User: The target is a MaoC-like domain-containing protein from Pseudomonadota.

Target sequence: MSNPTFGEIDTGYAFPGVAQSYAQSAIDHYALASLDMNPVHTNEEWAARAQVFGMPITVGHGMMTMSTLASVVTRAWGVIGKNGGSIRYVDAKFTKPVKVGETVTATAKVKQKHFNGPGKNWVQVLVEGKDSTGDLIGFAEVGYNLPD

Starting minibinder sequence: GDYDFHARASDFHVIKEEDDYAILAAKATINGKPMKIAVMIYEYDDDDEPEVAFFVYDVDNDDELKDRLQFAHAVLIDPDGALEKTAARVKSR

All structures and binding outcomes here are predictions, with no measured affinities behind them.

What does F5G+A9L+F55N do to the binder?

Expert: It is predicted to impair binding. In the binder's first strand, G5 keeps the backbone hydrogen bond to target F94 but loses the ring that lay against G62, M63 and F94. In the fifth strand, N55 retains target S34 but gives up Y30 and A33. L9 reaches target M66, which apparently cannot offset the missing aromatics.

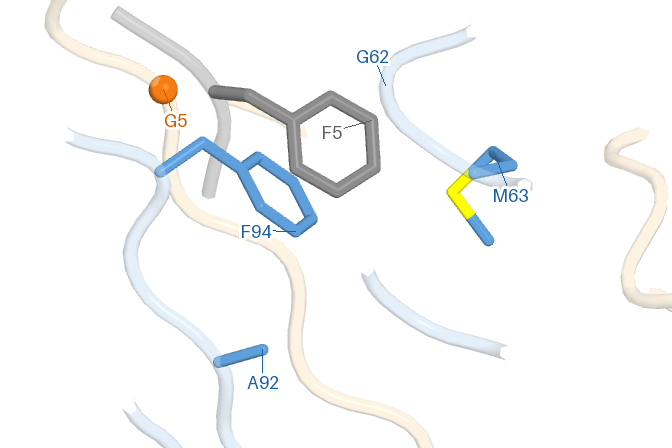
F5G beside target G62, M63, A92 and F94, with the old side chain gray, the new one orange and target residues blue. These views use one predicted model apiece and draw its polar contacts as dashes; some don't hold up in repeat predictions, and the text doesn't count them.

User: And F5W+A7V+F55H?

Expert: The modelled interaction gets weaker than at the start. W5 stays against target F94 but leaves G62 and M63, and H55 keeps only target A33. V7, in the first strand, adds target M63. Aromatic character alone seems insufficient at binder positions 5 and 55.

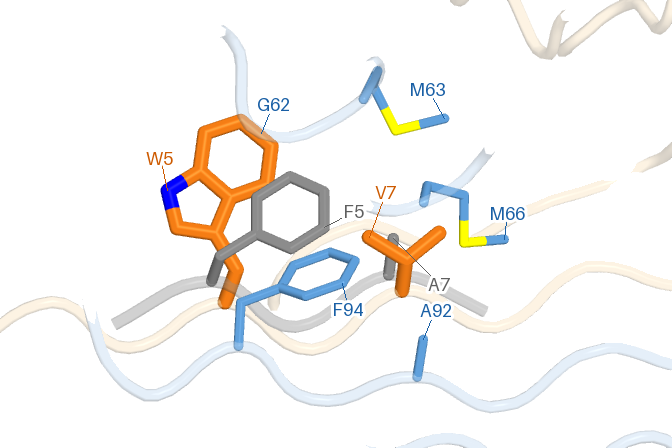
F5W and A7V with target G62, M63, M66, A92 and F94.

User: How does A9L+F55N+T86I fare?

Expert: This is expected to hurt. L9 again meets target M66, and I86 in the second helix rests against target L32, but N55 only grazes target Y30, A33 and S34. With F5 intact here, suspicion falls on the lost F55 ring, though A9L could contribute.

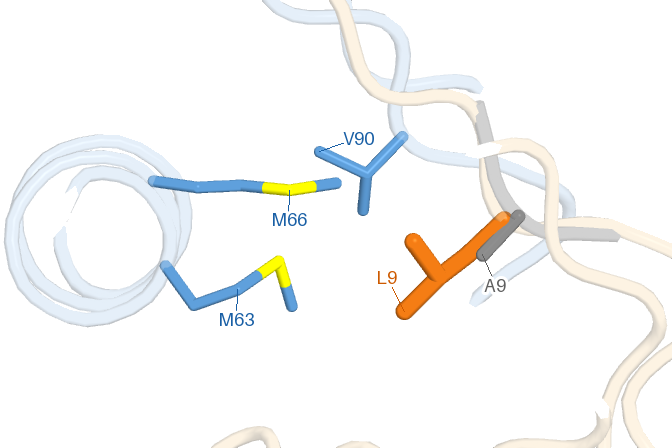
A9L near target M63, M66 and V90.

User: What about A7N+F12T+R68A?

Expert: The modelled interface deteriorates sharply. Binder F12, in a loop, covered target I87, R88 and Y89, whereas T12 just brushes I87. A68 in the first helix loses the arginine's contacts with target S34 and L35. N7 keeps its backbone bond to target A92 but puts a polar group beside M66 and F94, while binder F5 loses target G62 and M63.

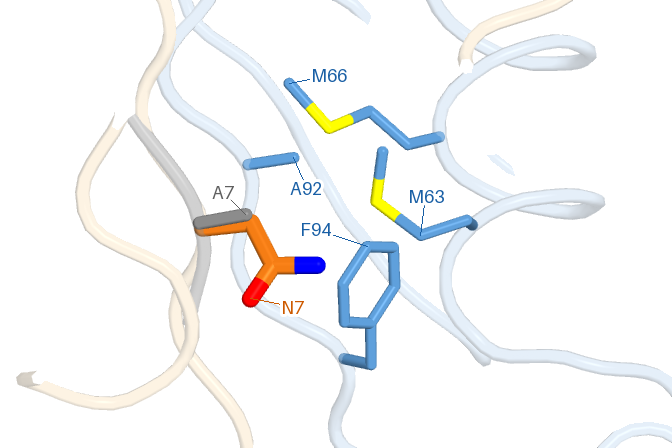
A7N among target M63, M66, A92 and F94.

User: What happens with Y3I+H6M+P50W?

Expert: Predicted binding is impaired. Binder Y3, in a loop, spanned target F53 and F94 through P97; I3 keeps F53 and forms a backbone bond to T95. M6 in the first strand still touches target K93 but loses the histidine's hydrogen bond to D91. Loop position 50 remains peripheral, so the first two mutations are likelier causes.

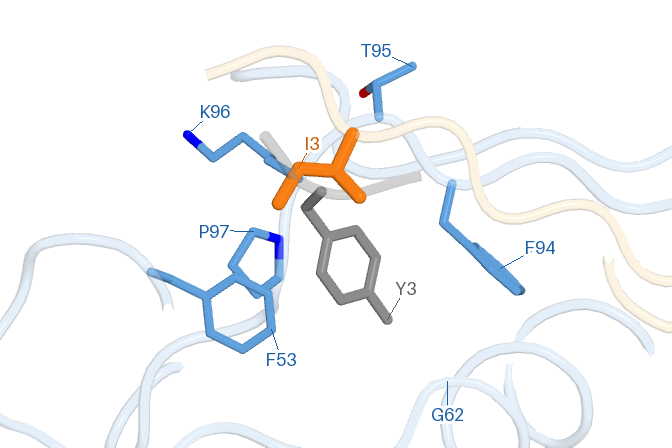
Y3I with target F53, G62, F94, T95, K96 and P97.

User: And I37L+E49S+A53M?

Expert: The prediction is essentially unchanged, and the starting design remains the current lead. L37 in the fourth strand loosens contact with target M63, and loop residue S49 loses the hydrogen bond to target M1. M53 in the fifth strand reaches target Y30, perhaps compensating.

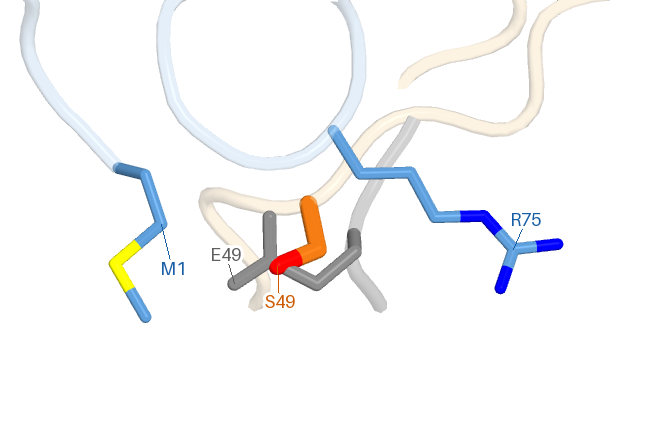
E49S near target M1 and R75.

User: What does Y3L+A7D+I41V do?

Expert: The modelled interaction weakens. L3 preserves the tyrosine's partners, and V41 in the fourth strand still meets target V79. D7, however, places a charge beside hydrophobic target M63 and F94, and binder F5 again loses target G62 and M63. That fits a preference for a nonpolar residue at position 7.

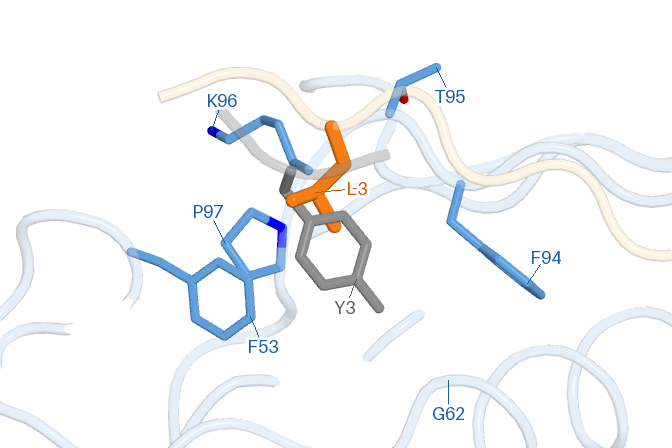
Y3L alongside target F53, G62, F94, T95, K96 and P97.

User: How about E49D+A53M+A82Q?

Expert: The modelled interface is about as good as before, so the current lead stays. D49 loses the bond to target M1, M53 again reaches target Y30, and position 82 in the second helix still only skims target L32. The M1 bond looks dispensable.

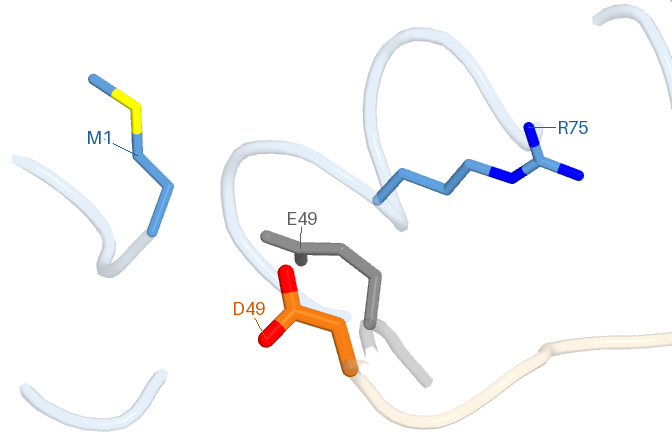
E49D beside target M1 and R75.

User: And A9L+F12I+E64D?

Expert: These mutations are expected to hurt. L9 adds packing against target M66 and V90, but I12 holds only target I87, giving up R88 and Y89. Position 64 in the first helix has no stable target contact either way. Losing the broad F12 ring is a plausible cause, although every variant with A9L so far also does worse.

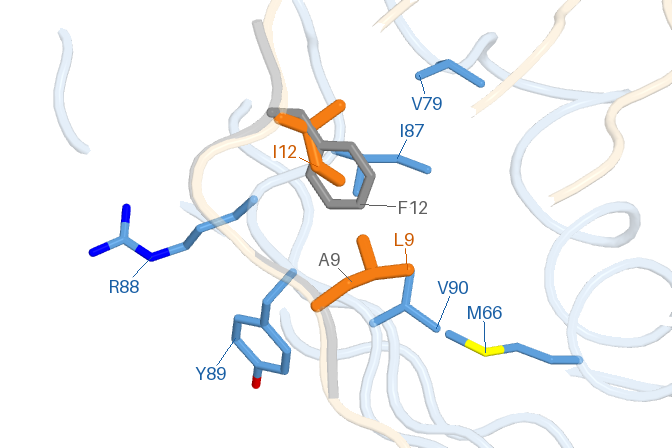
F12I and A9L with target M66, V79, I87, R88, Y89 and V90.

User: What comes of R8N+F54I+R68H?

Expert: The modelled interface deteriorates. N8 in the first strand loses the salt bridge to target D91 and contact with Y89. I54 in the fifth strand keeps its backbone bonds to target Y30 and S67, but trades M66, A70 and V90 for M63. H68 loses the bond to target S34. Any of these could matter.

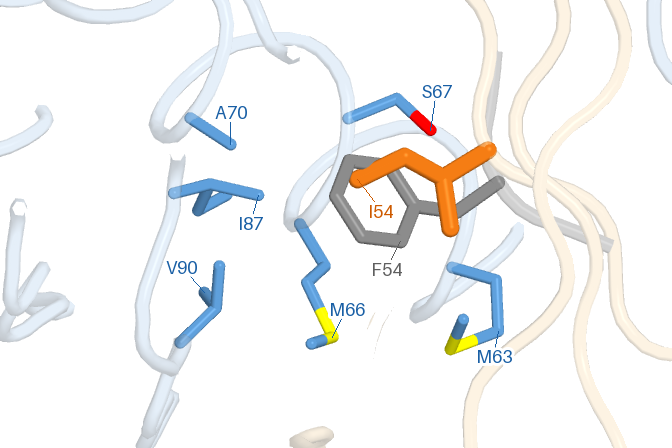
F54I amid target M63, M66, S67, A70, I87 and V90.

User: What about Y3L+H6L+E49Q?

Expert: This variant is predicted to impair binding. Here L3 merely brushes target F94, so leucine seems an unreliable substitute for tyrosine. L6 retains target K93 but cannot hydrogen-bond to D91, and Q49 loses the bond to target M1.

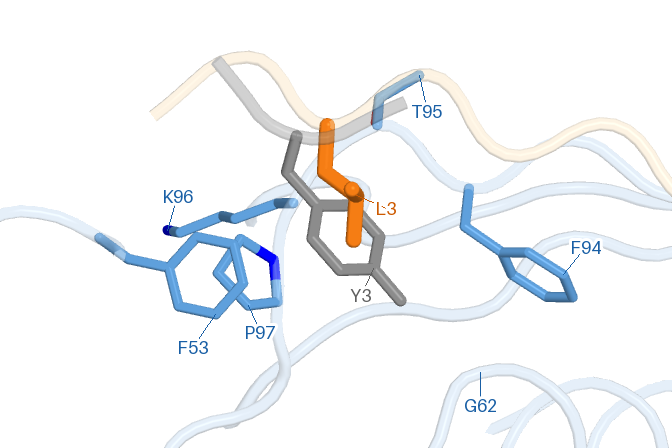
Y3L shown with target F53, G62, F94, T95, K96 and P97.

User: And D4S+F71H+L83V?

Expert: The modelled interaction gets stronger, and this becomes the current lead. In the first helix, F71 lay against target L32 and L35; H71 keeps L35 and hydrogen-bonds to the L32 backbone, which a phenyl ring cannot do. V83 in the second helix gains target S25, while loop position 4 stays marginal. The new bond may explain the gain, but no variant isolates it.

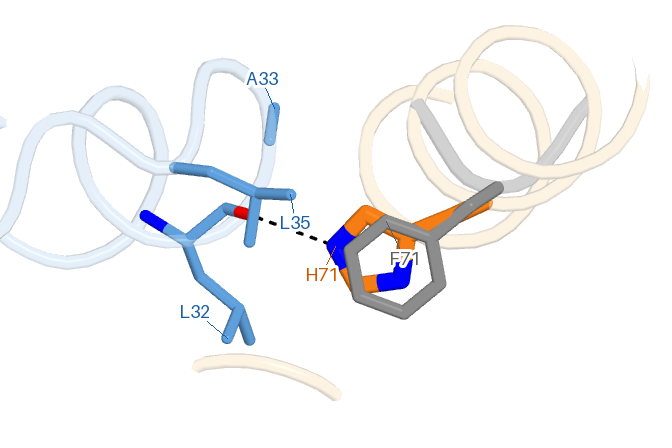
F71H next to target L32, A33 and L35.

User: What does T29V+P50Y+V52I do to that lead?

Expert: It is expected to hurt. I52 in the fifth strand extends from target S71 to T74 and V79, while Y50 stays peripheral and position 29 in the third strand has no lasting target contact. Binder R68 loses target L35, but the contacts offer no clear explanation.

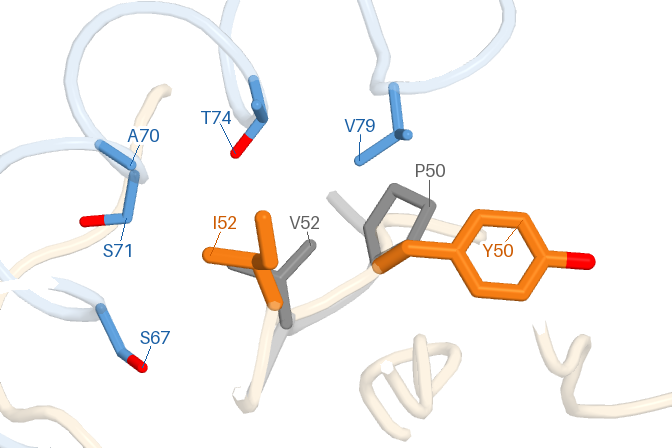
V52I and P50Y with target S67, A70, S71, T74 and V79.

User: And E49P+P50Y+V52I?

Expert: Again the modelled interaction is weaker. P49 touches target R75 as the glutamate did, Y50 makes no stable contact, and I52 again adds target T74 and V79. Binder R68 loses target S34 and L35. The shared P50Y+V52I pair is suspect, perhaps through altered loop shape or crowding.

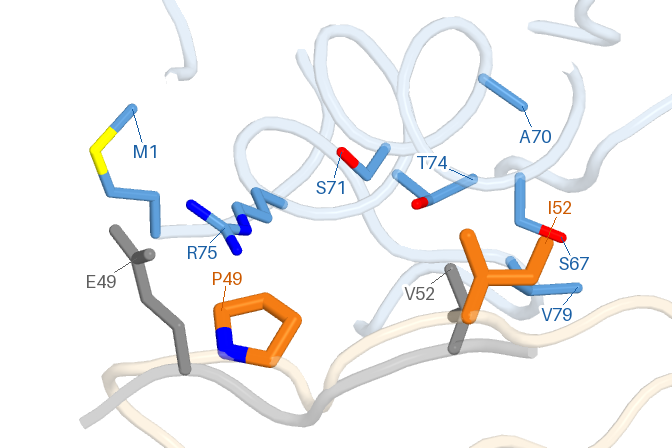
V52I and E49P with target M1, S67, A70, S71, T74, R75 and V79.

User: How does E49P+R89Y+K91A fare?

Expert: It is predicted to improve binding and becomes the current lead. P49 maintains contact with target R75. In the second helix, Y89 settles against hydrophobic target L35, where the arginine had no stable contact; position 91 stays off the interface. Binder A72 and T86 gain target A33 and L32, while binder R68 loses target S34 and L35. Better coverage of this nonpolar patch may be responsible.

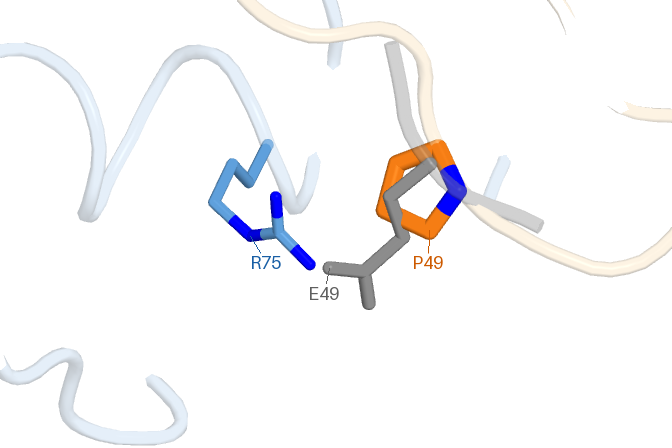
E49P beside target R75.

User: What about F54S+F55V+A72I?

Expert: The modelled interface deteriorates greatly. S54 loses the backbone bonds to target Y30 and S67 and the packing against M66, A70 and V90. V55 abandons target Y30, A33 and S34 for M63. I72 in the first helix still touches target A33. Removing these neighboring rings probably hollows out the interface's core.

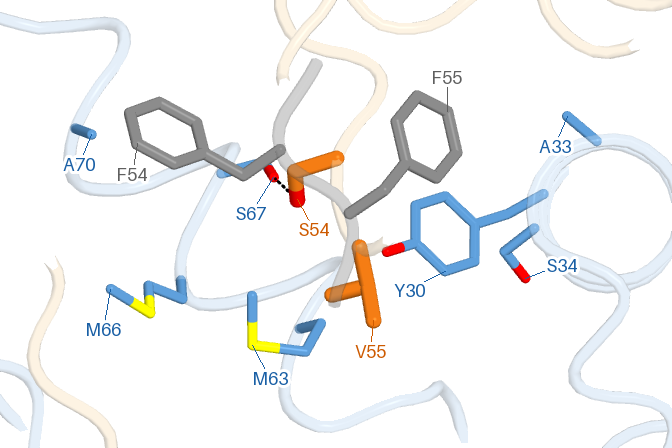
F54S and F55V with target Y30, A33, S34, M63, M66, S67 and A70.

User: Which design is best overall, and what does this target want?

Expert: The best carries D4S+F71H+L83V and E49P+R89Y+K91A. It is predicted to bind far better than the start, with a confidently modelled interface.

Final sequence: GDYSFHARASDFHVIKEEDDYAILAAKATINGKPMKIAVMIYEYDDDDPPEVAFFVYDVDNDDELKDRLQHAHAVLIDPDGAVEKTAAYVASR

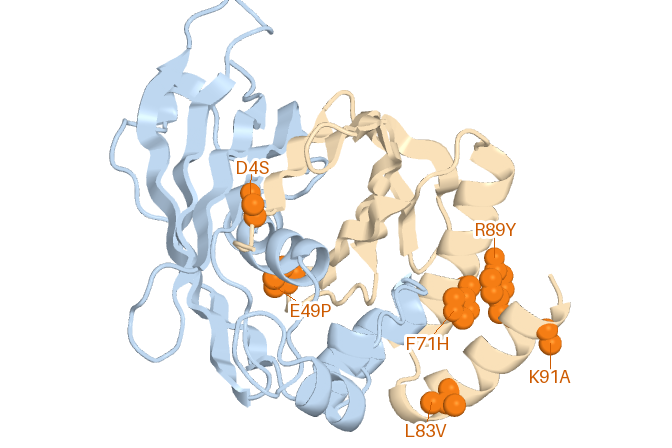
The final complex, with the target pale blue, the binder pale orange and side chains that differ from the start as orange spheres.

Since mutations came in groups, individual preferences are inferences. The predictions favor a binder strand paired with target V90, A92 and F94, with small nonpolar residues at binder positions 7 and 9, and H6 and R8 bonding to target D91.

They also favor keeping the binder's aromatic anchors: Y3 against target F53 and F94 through P97, F5 over G62 and M63, F12 along I87 through Y89, F54 against M66, A70 and V90, and F55 against Y30, A33 and S34. Around target L32 and L35, the favored design has a hydrogen-bonding histidine at binder position 71 and a tyrosine at 89, while binder position 49 tolerates several side chains.

The predictions argue against replacing those anchors, putting polar or charged groups at binder position 7, giving up the bonds to target D91, or introducing P50Y+V52I.